# Designing a nanobody against the bacterial antitoxin HicB

The target is the bacterial antitoxin HicB: MKDMMRYRDYFGSVHYSDEDRVFFGRVEFIRALVSYEGTDVTSLRRSFEEAVDDYLETCQAAGHVPEKPFKGSFNVRVGAALHQRVAIAASQRGMTLNKFIVEVLEREAGKDLAV

We start from this nanobody, numbered sequentially along its chain: QVQLVESGGGLVQAGGSLRLSCAASGLTSRIQATAWFRRAPGKEREFVAAIRLSDDITYYADSVKGRFTISRDHAKNTVSLQMNSLRPEDTAVYYCAAMKIFMEEGVPNPALYNYWGQGTRVTVSA

Predicted starting complex, target first:
């Protein structure tokens, strides 16, 4: 997260390709594939910002709502068995399913080391 | 910027086969997907098939699924469309197109493709 470029609430990764001798990356945390490249820090940053602007313009022209990273909600499929176990565990603690899941996610995501 | 050149069109009898090729040149490193569209006389462009270049996942219109195969030659930087069991309704000008920004829902939408070839004509006789 901290090692990414940020522009208009989008995040861009940075990588190097020795085969092509360029820096490159993509806009992260959205389903769309939006990439950019540059030969140095300045041109890479400019390409990232242009790629984000192009993405927003493309969505507008096509009548698509742009994806935003980290909206605070997302979908998962957990299967029926796990769904039942989680629902029962939440009920036993007097919590909504959503509140229980949030608490578990906060605890588990809080254990990860920053990279 | 990016240039796309189609080849392989022609006249074929119903039930026959043709293979179209699309050669890409220029600043191709930013292309996320290559697709084929077609336009029959008096009709709008219709999506045929696409391939996502990052992982070669393919997409097909229902009307061609099972008969057409899109594939890619990494060494030659070409995308091909193998068309089998051709029908008279497959008669059209076939266009190669490329998109810079991949959105899965947008694959069949011609408005999301940034680069287009001039087209190659396919005629399927009854």

Every structure and change in binding here is a model's prediction, not a measurement.

Step 1. We begin with I101T, in the nanobody's CDR3 loop, and it comes out far behind the starting design in the prediction. Ile101 rests against the target's Val34, Asp54 and Tyr55, where a strand meets a helix. With threonine, the model cannot place the nanobody reliably. Threonine keeps the branch at the beta carbon but is smaller and carries a hydroxyl, which may be costly to bury here.

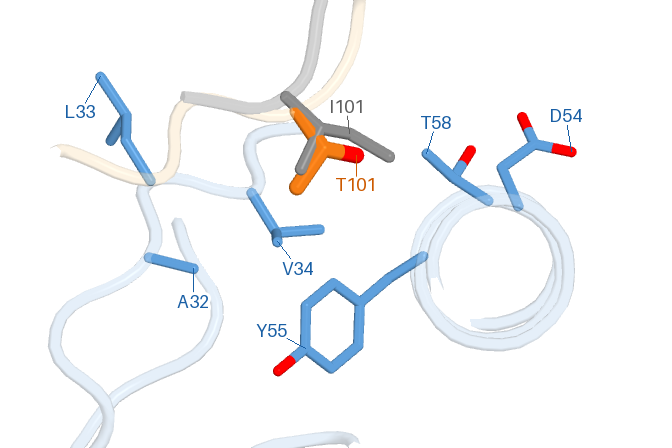
I101T, with the old side chain in gray, the new one in orange, and target residues including Val34, Asp54 and Tyr55 in blue. Throughout, dashed lines are the polar contacts of just the one model drawn; the text follows the consensus of the predictions, so the two can differ.

Step 2. Next is Q32L, in CDR1, and the modelled interaction gets much weaker. The binder's Gln32 lies against the target's Leu33 and hydrogen-bonds to its Ser35. A leucine side chain cannot make that bond, which may be part of the cost, but there is no dependable complex in which to check.

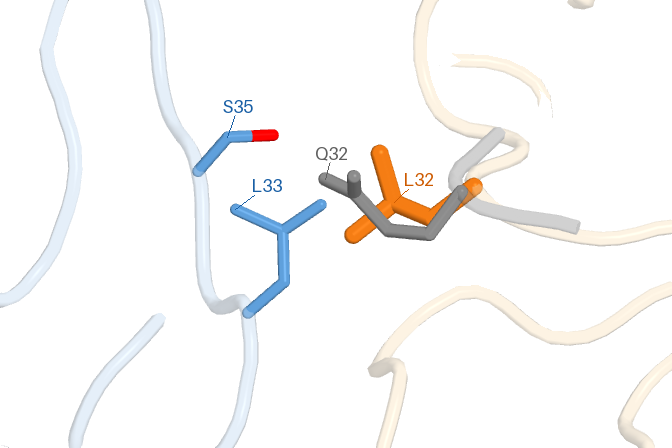
Q32L beside the target's Leu33 and Ser35.

Step 3. Back in CDR3, I101L makes the nanobody much less likely to bind, by the model. Where isoleucine fits against the target's Val34, Asp54 and Tyr55, leucine leaves the whole arrangement uncertain. The two are equal in size and both nonpolar, but leucine branches one carbon farther from the backbone. So shape seems to matter here as well as hydrophobicity.

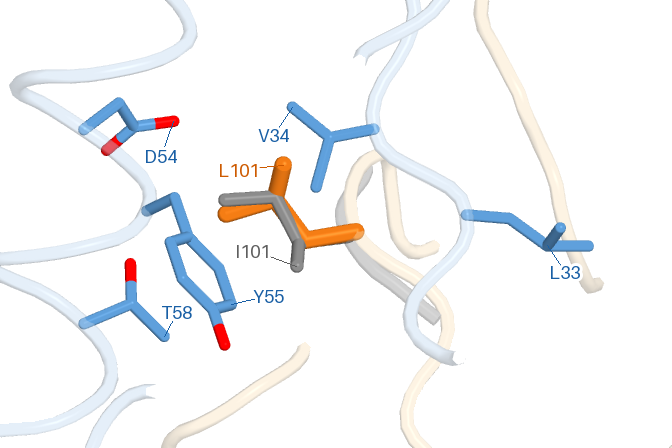
I101L among the target's Val34, Asp54, Tyr55 and Thr58.

Step 4. With Q32I in CDR1, the design falls behind in the prediction. Isoleucine still touches the target's Leu33, but the hydrogen bond to Ser35 is gone, a plausible reason for the drop. Elsewhere, the binder's Arg52 leaves Leu33 and its Met103 reaches the target's Ala32. The starting design remains our incumbent, the best so far.

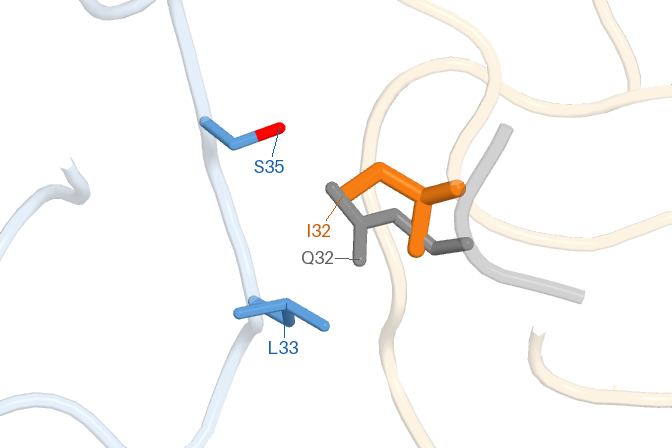
Q32I with Leu33 and Ser35 of the target.

Step 5. Now we have two CDR3 mutations together, K100L+F102I, and the modelled interaction weakens sharply. In the incumbent, Lys100 forms a salt bridge with the target's Asp54, while Phe102 leans on the target's Leu33 and pairs with it through a backbone hydrogen bond. The variant gives up both the charge and the ring, and has no trustworthy placement. This step cannot tell us which mutation is responsible.

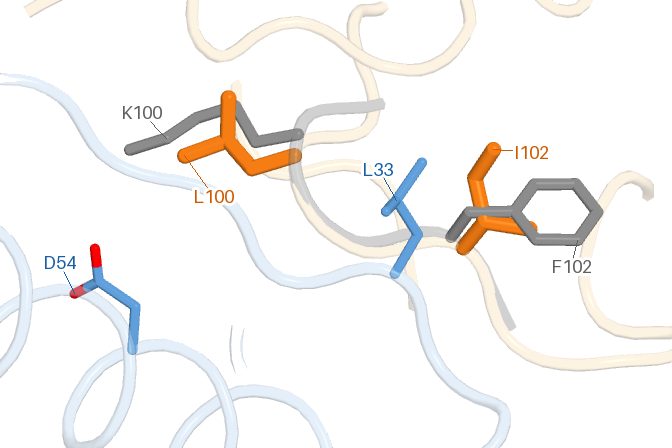
K100L+F102I near the target's Leu33 and Asp54.

Step 6. Q32E, in CDR1, leaves the nanobody less likely to bind, by the model. Glutamate keeps both the contact with the target's Leu33 and the hydrogen bond to Ser35, and the binder's Met103 even picks up the target's His64. The contacts therefore don't explain the loss. Perhaps a charged group pays more than a neutral amide for shedding water here.

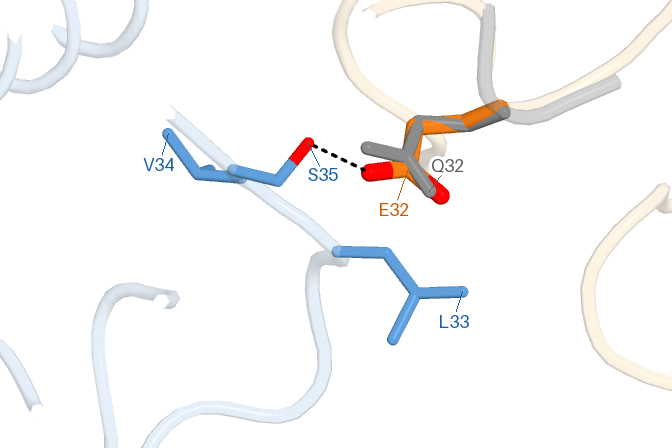
Q32E alongside the target's Leu33, Val34 and Ser35.

Step 7. The CDR3 pair K100L+L112F comes out ahead in the prediction and becomes the incumbent. Leu100 gives up the salt bridge and only grazes the target's Leu33, Val34 and Asp54. However, the binder's Arg30, in CDR1, now bridges to Asp54 and touches the target's Ala51. Phe112 keeps leucine's contact with the target's Ala62 and extends to His64. The binder's Met103 trades the target's Cys59 for Ala32, and its Arg52 leaves Leu33. The larger ring and the replacement salt bridge could both help, so neither mutation gets sole credit. Since Leu100 is tolerated here, F102I becomes the likelier suspect in step 5.

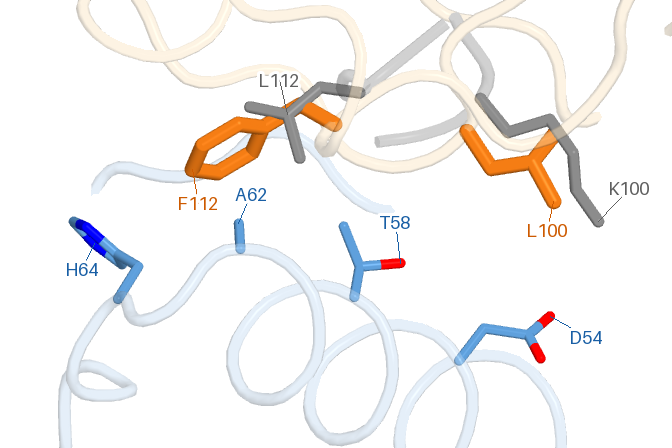
K100L+L112F with the target's Asp54, Thr58, Ala62 and His64.

Step 8. On this new background, F102Y in CDR3 comes out about level in the prediction. Tyrosine preserves both the backbone hydrogen bond and the packing with the target's Leu33. Its added hydroxyl finds no new partner, which may be why so little changes. We keep Phe102.

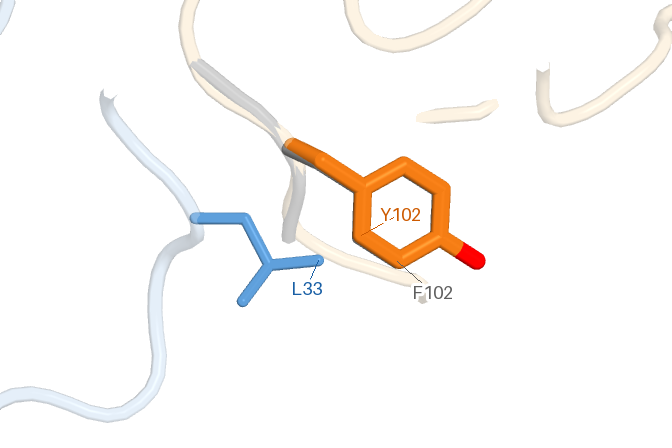
F102Y next to the target's Leu33.

Step 9. Take F112V, also in CDR3: the modelled interaction gets far weaker. Phenylalanine spans the target's Ala62 and His64, at the end of a helix and in the loop beyond, whereas valine meets only Thr58. The binder's Arg30 also loses Ala51 and its salt bridge to Asp54, and Met103 shifts from the target's Ala32 to Thr58. A short side chain here apparently unsettles other parts of the interface.

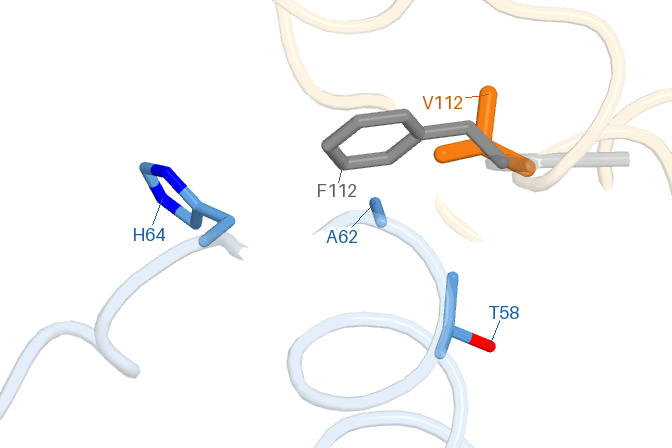
F112V with Thr58, Ala62 and His64 of the target.

Step 10. With I101V+F112M in CDR3, the nanobody is about as likely to bind as the incumbent, by the model. Val101 keeps the target's Val34 and Tyr55 and exchanges Asp54 for Thr58. Met112 keeps the target's Ala62 and exchanges His64 for Thr58. Meanwhile, the binder's Arg30 gains the target's Tyr36, and Met103 loses its contact with His64. Both mutations could be neutral, or their effects could cancel. The incumbent stays.

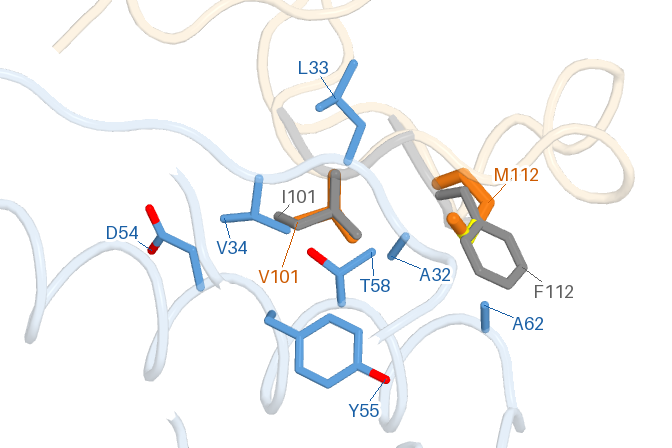
I101V+F112M among target residues including Val34, Tyr55, Thr58 and Ala62.

Step 11. We turn to M103Y in CDR3, and the modelled interaction gets stronger. Methionine touches the target's Ala32 and His64. Tyrosine retains these, adds the target's Arg31, Tyr55 and Glu67, and hydrogen-bonds to Tyr55 and Glu67. This site between helix and loops seems to suit a broad ring with a polar tip. We carry Tyr103 forward.

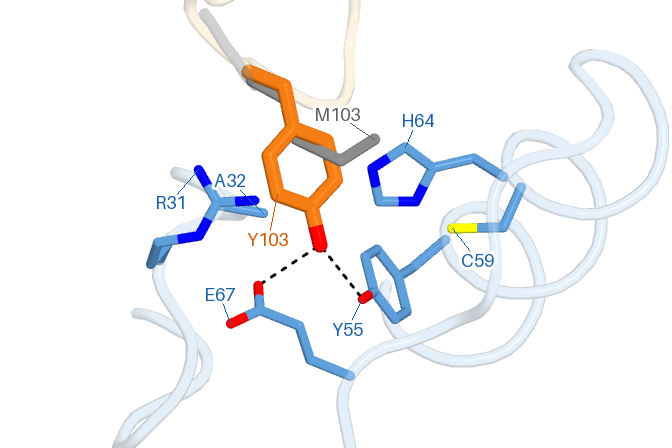
M103Y with the target's Arg31, Ala32, Tyr55, His64 and Glu67.

Step 12. Now I101V is made alone, and it comes out ahead in the prediction, joining the incumbent. Valine again holds the target's Val34 and Tyr55 while moving from Asp54 to Thr58, and the binder's Arg30 again gains the target's Tyr36. Think back to threonine, similar in shape but polar, and leucine, nonpolar but differently branched. Although those were tried on the starting design, together they suggest a preference for a compact, nonpolar, beta-branched residue. Met112 may have masked this benefit in step 10, but position 103 has also changed since then.

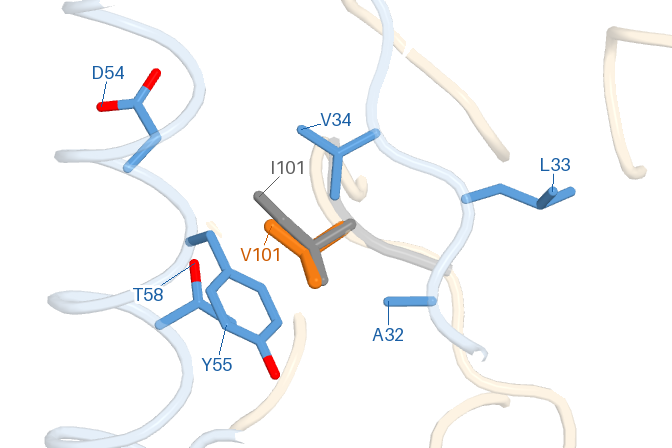
I101V beside the target's Val34, Asp54, Tyr55 and Thr58.

Step 13. Next door in CDR3, L100I leaves the modelled interaction essentially unchanged. In the incumbent, Leu100 now sits against the target's Asp54, and isoleucine does the same. Branching seems to matter much less here than at position 101. Leu100 stays.

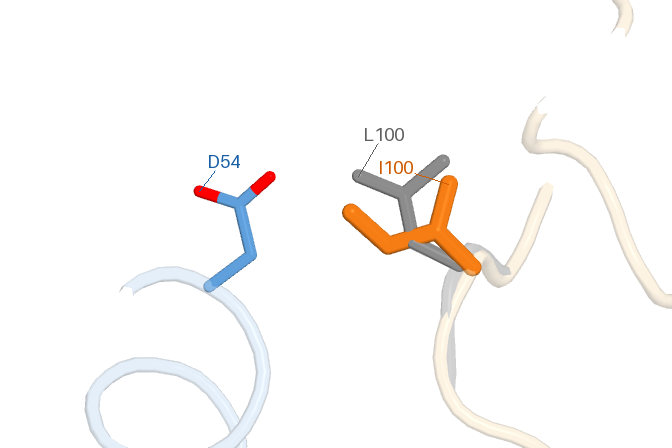
L100I and the target's Asp54.

Step 14. Y103V, in CDR3, lands far behind the incumbent in the prediction. Valine reaches only the target's His64, giving up Arg31, Ala32 and the hydrogen bonds to Tyr55 and Glu67. In CDR1, Ser29 and Arg30 also lose their packing against the target's Glu37 and Tyr36, respectively. Valine is probably too short to fill the space that tyrosine occupies.

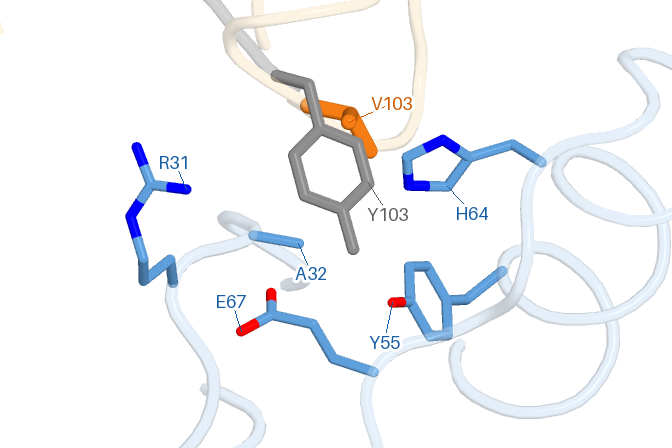
Y103V among the target's Arg31, Ala32, Tyr55, His64 and Glu67.

Step 15. What about Y103F? By the model, it is much less likely to bind. The ring still contacts the target's Ala32, Tyr55 and His64, and adds Cys59, but it loses Arg31 and Glu67 and makes none of tyrosine's hydrogen bonds. Only the hydroxyl has been removed, so this is our clearest evidence that the polar tip supplies much of tyrosine's advantage.

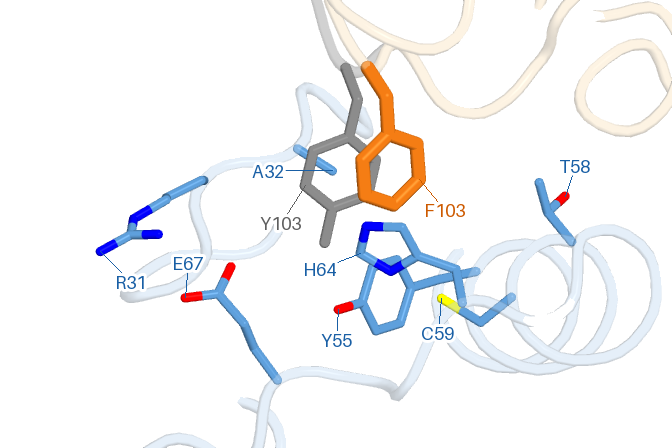
Y103F with target residues including Tyr55, Cys59, His64 and Glu67.

Step 16. At the same position, Y103Q makes the modelled interaction much weaker. Glutamine could in principle hydrogen-bond to the target's Tyr55 or Glu67, as tyrosine does, but the model settles on no convincing complex. Polarity alone appears insufficient, and the rigid ring probably both fills the site and holds the hydroxyl within reach of its partners.

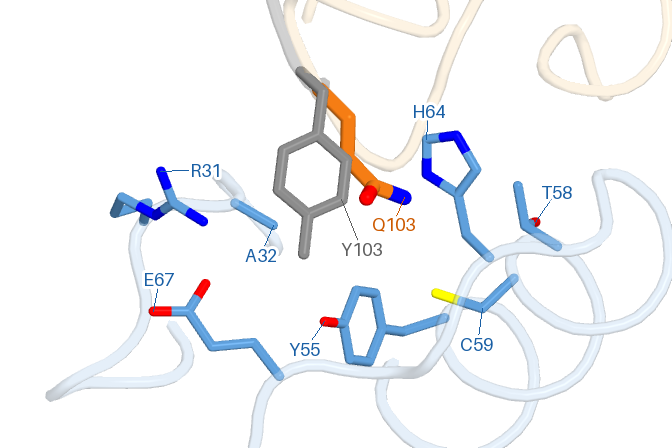
Y103Q near the target's Arg31, Tyr55, His64 and Glu67.

Step 17. Farther along CDR3, E105Y comes out far behind in the prediction. Glu105 forms a salt bridge with the target's Arg31, a loop residue that the binder's Tyr103 also touches. Neutral tyrosine cannot replace that charge pairing. This is a reasonable explanation, though the variant's placement is too uncertain to show what the ring does instead.

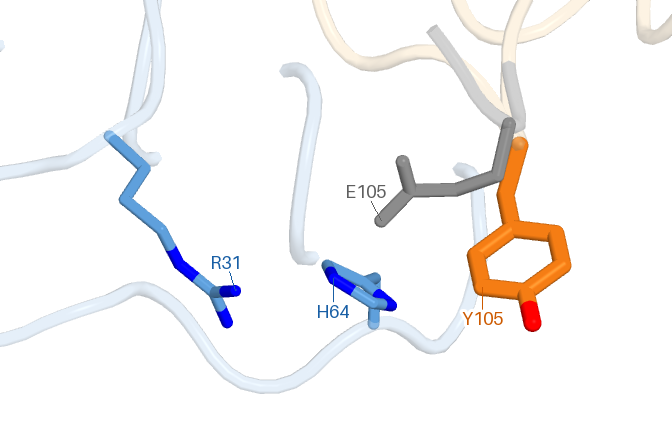
E105Y beside the target's Arg31 and His64.

The best design overall is the incumbent from step 12, carrying K100L+I101V+M103Y+L112F. It comes out far ahead of the starting nanobody in the prediction, and its interface is modelled with confidence.

Here is its sequence: QVQLVESGGGLVQAGGSLRLSCAASGLTSRIQATAWFRRAPGKEREFVAAIRLSDDITYYADSVKGRFTISRDHAKNTVSLQMNSLRPEDTAVYYCAAMLVFYEEGVPNPAFYNYWGQGTRVTVSA

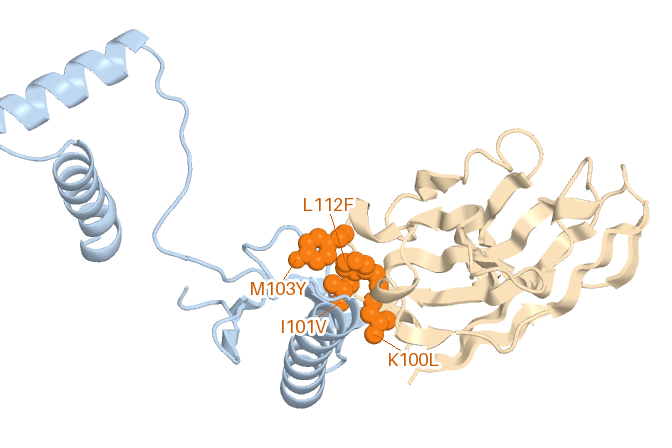
The whole final complex, with the target in pale blue, the binder in pale orange and the side chains that differ from the start as orange spheres.

So what does HicB want from a binder? The predictions favor an interface carried mainly by CDR3. At position 103 they favor tyrosine, with its ring against the target's Ala32 and His64 and its hydroxyl available to Tyr55 and Glu67. At 101 they favor a nonpolar, beta-branched side chain, preferably valine, against the target's Val34, Tyr55 and Thr58. Position 112 appears to need a hydrophobic residue long enough to reach the target's Ala62, with phenylalanine also covering His64. There is more freedom at 100, where leucine and isoleucine both serve, and at 102, where phenylalanine or tyrosine lies on the target's Leu33 and keeps the backbone hydrogen bond.

Around that core, the favored design keeps its polar partners: a neutral Gln32 for the target's Ser35, and an acidic Glu105 for the target's Arg31. The binder's Ser29, Arg30 and Asn114 also pair with the target's Glu37, Asp54 and Thr58, respectively, although no mutation tests them directly.

The predictions argue against threonine or leucine at 101, valine at 112, aliphatic or acidic replacements at 32, and trading the charge at 105 for a ring. Isoleucine at 102 is suspect too, though it is never tried alone. And at 103, they favor keeping ring and hydroxyl together, since neither a plain ring nor a flexible polar side chain stands in for tyrosine.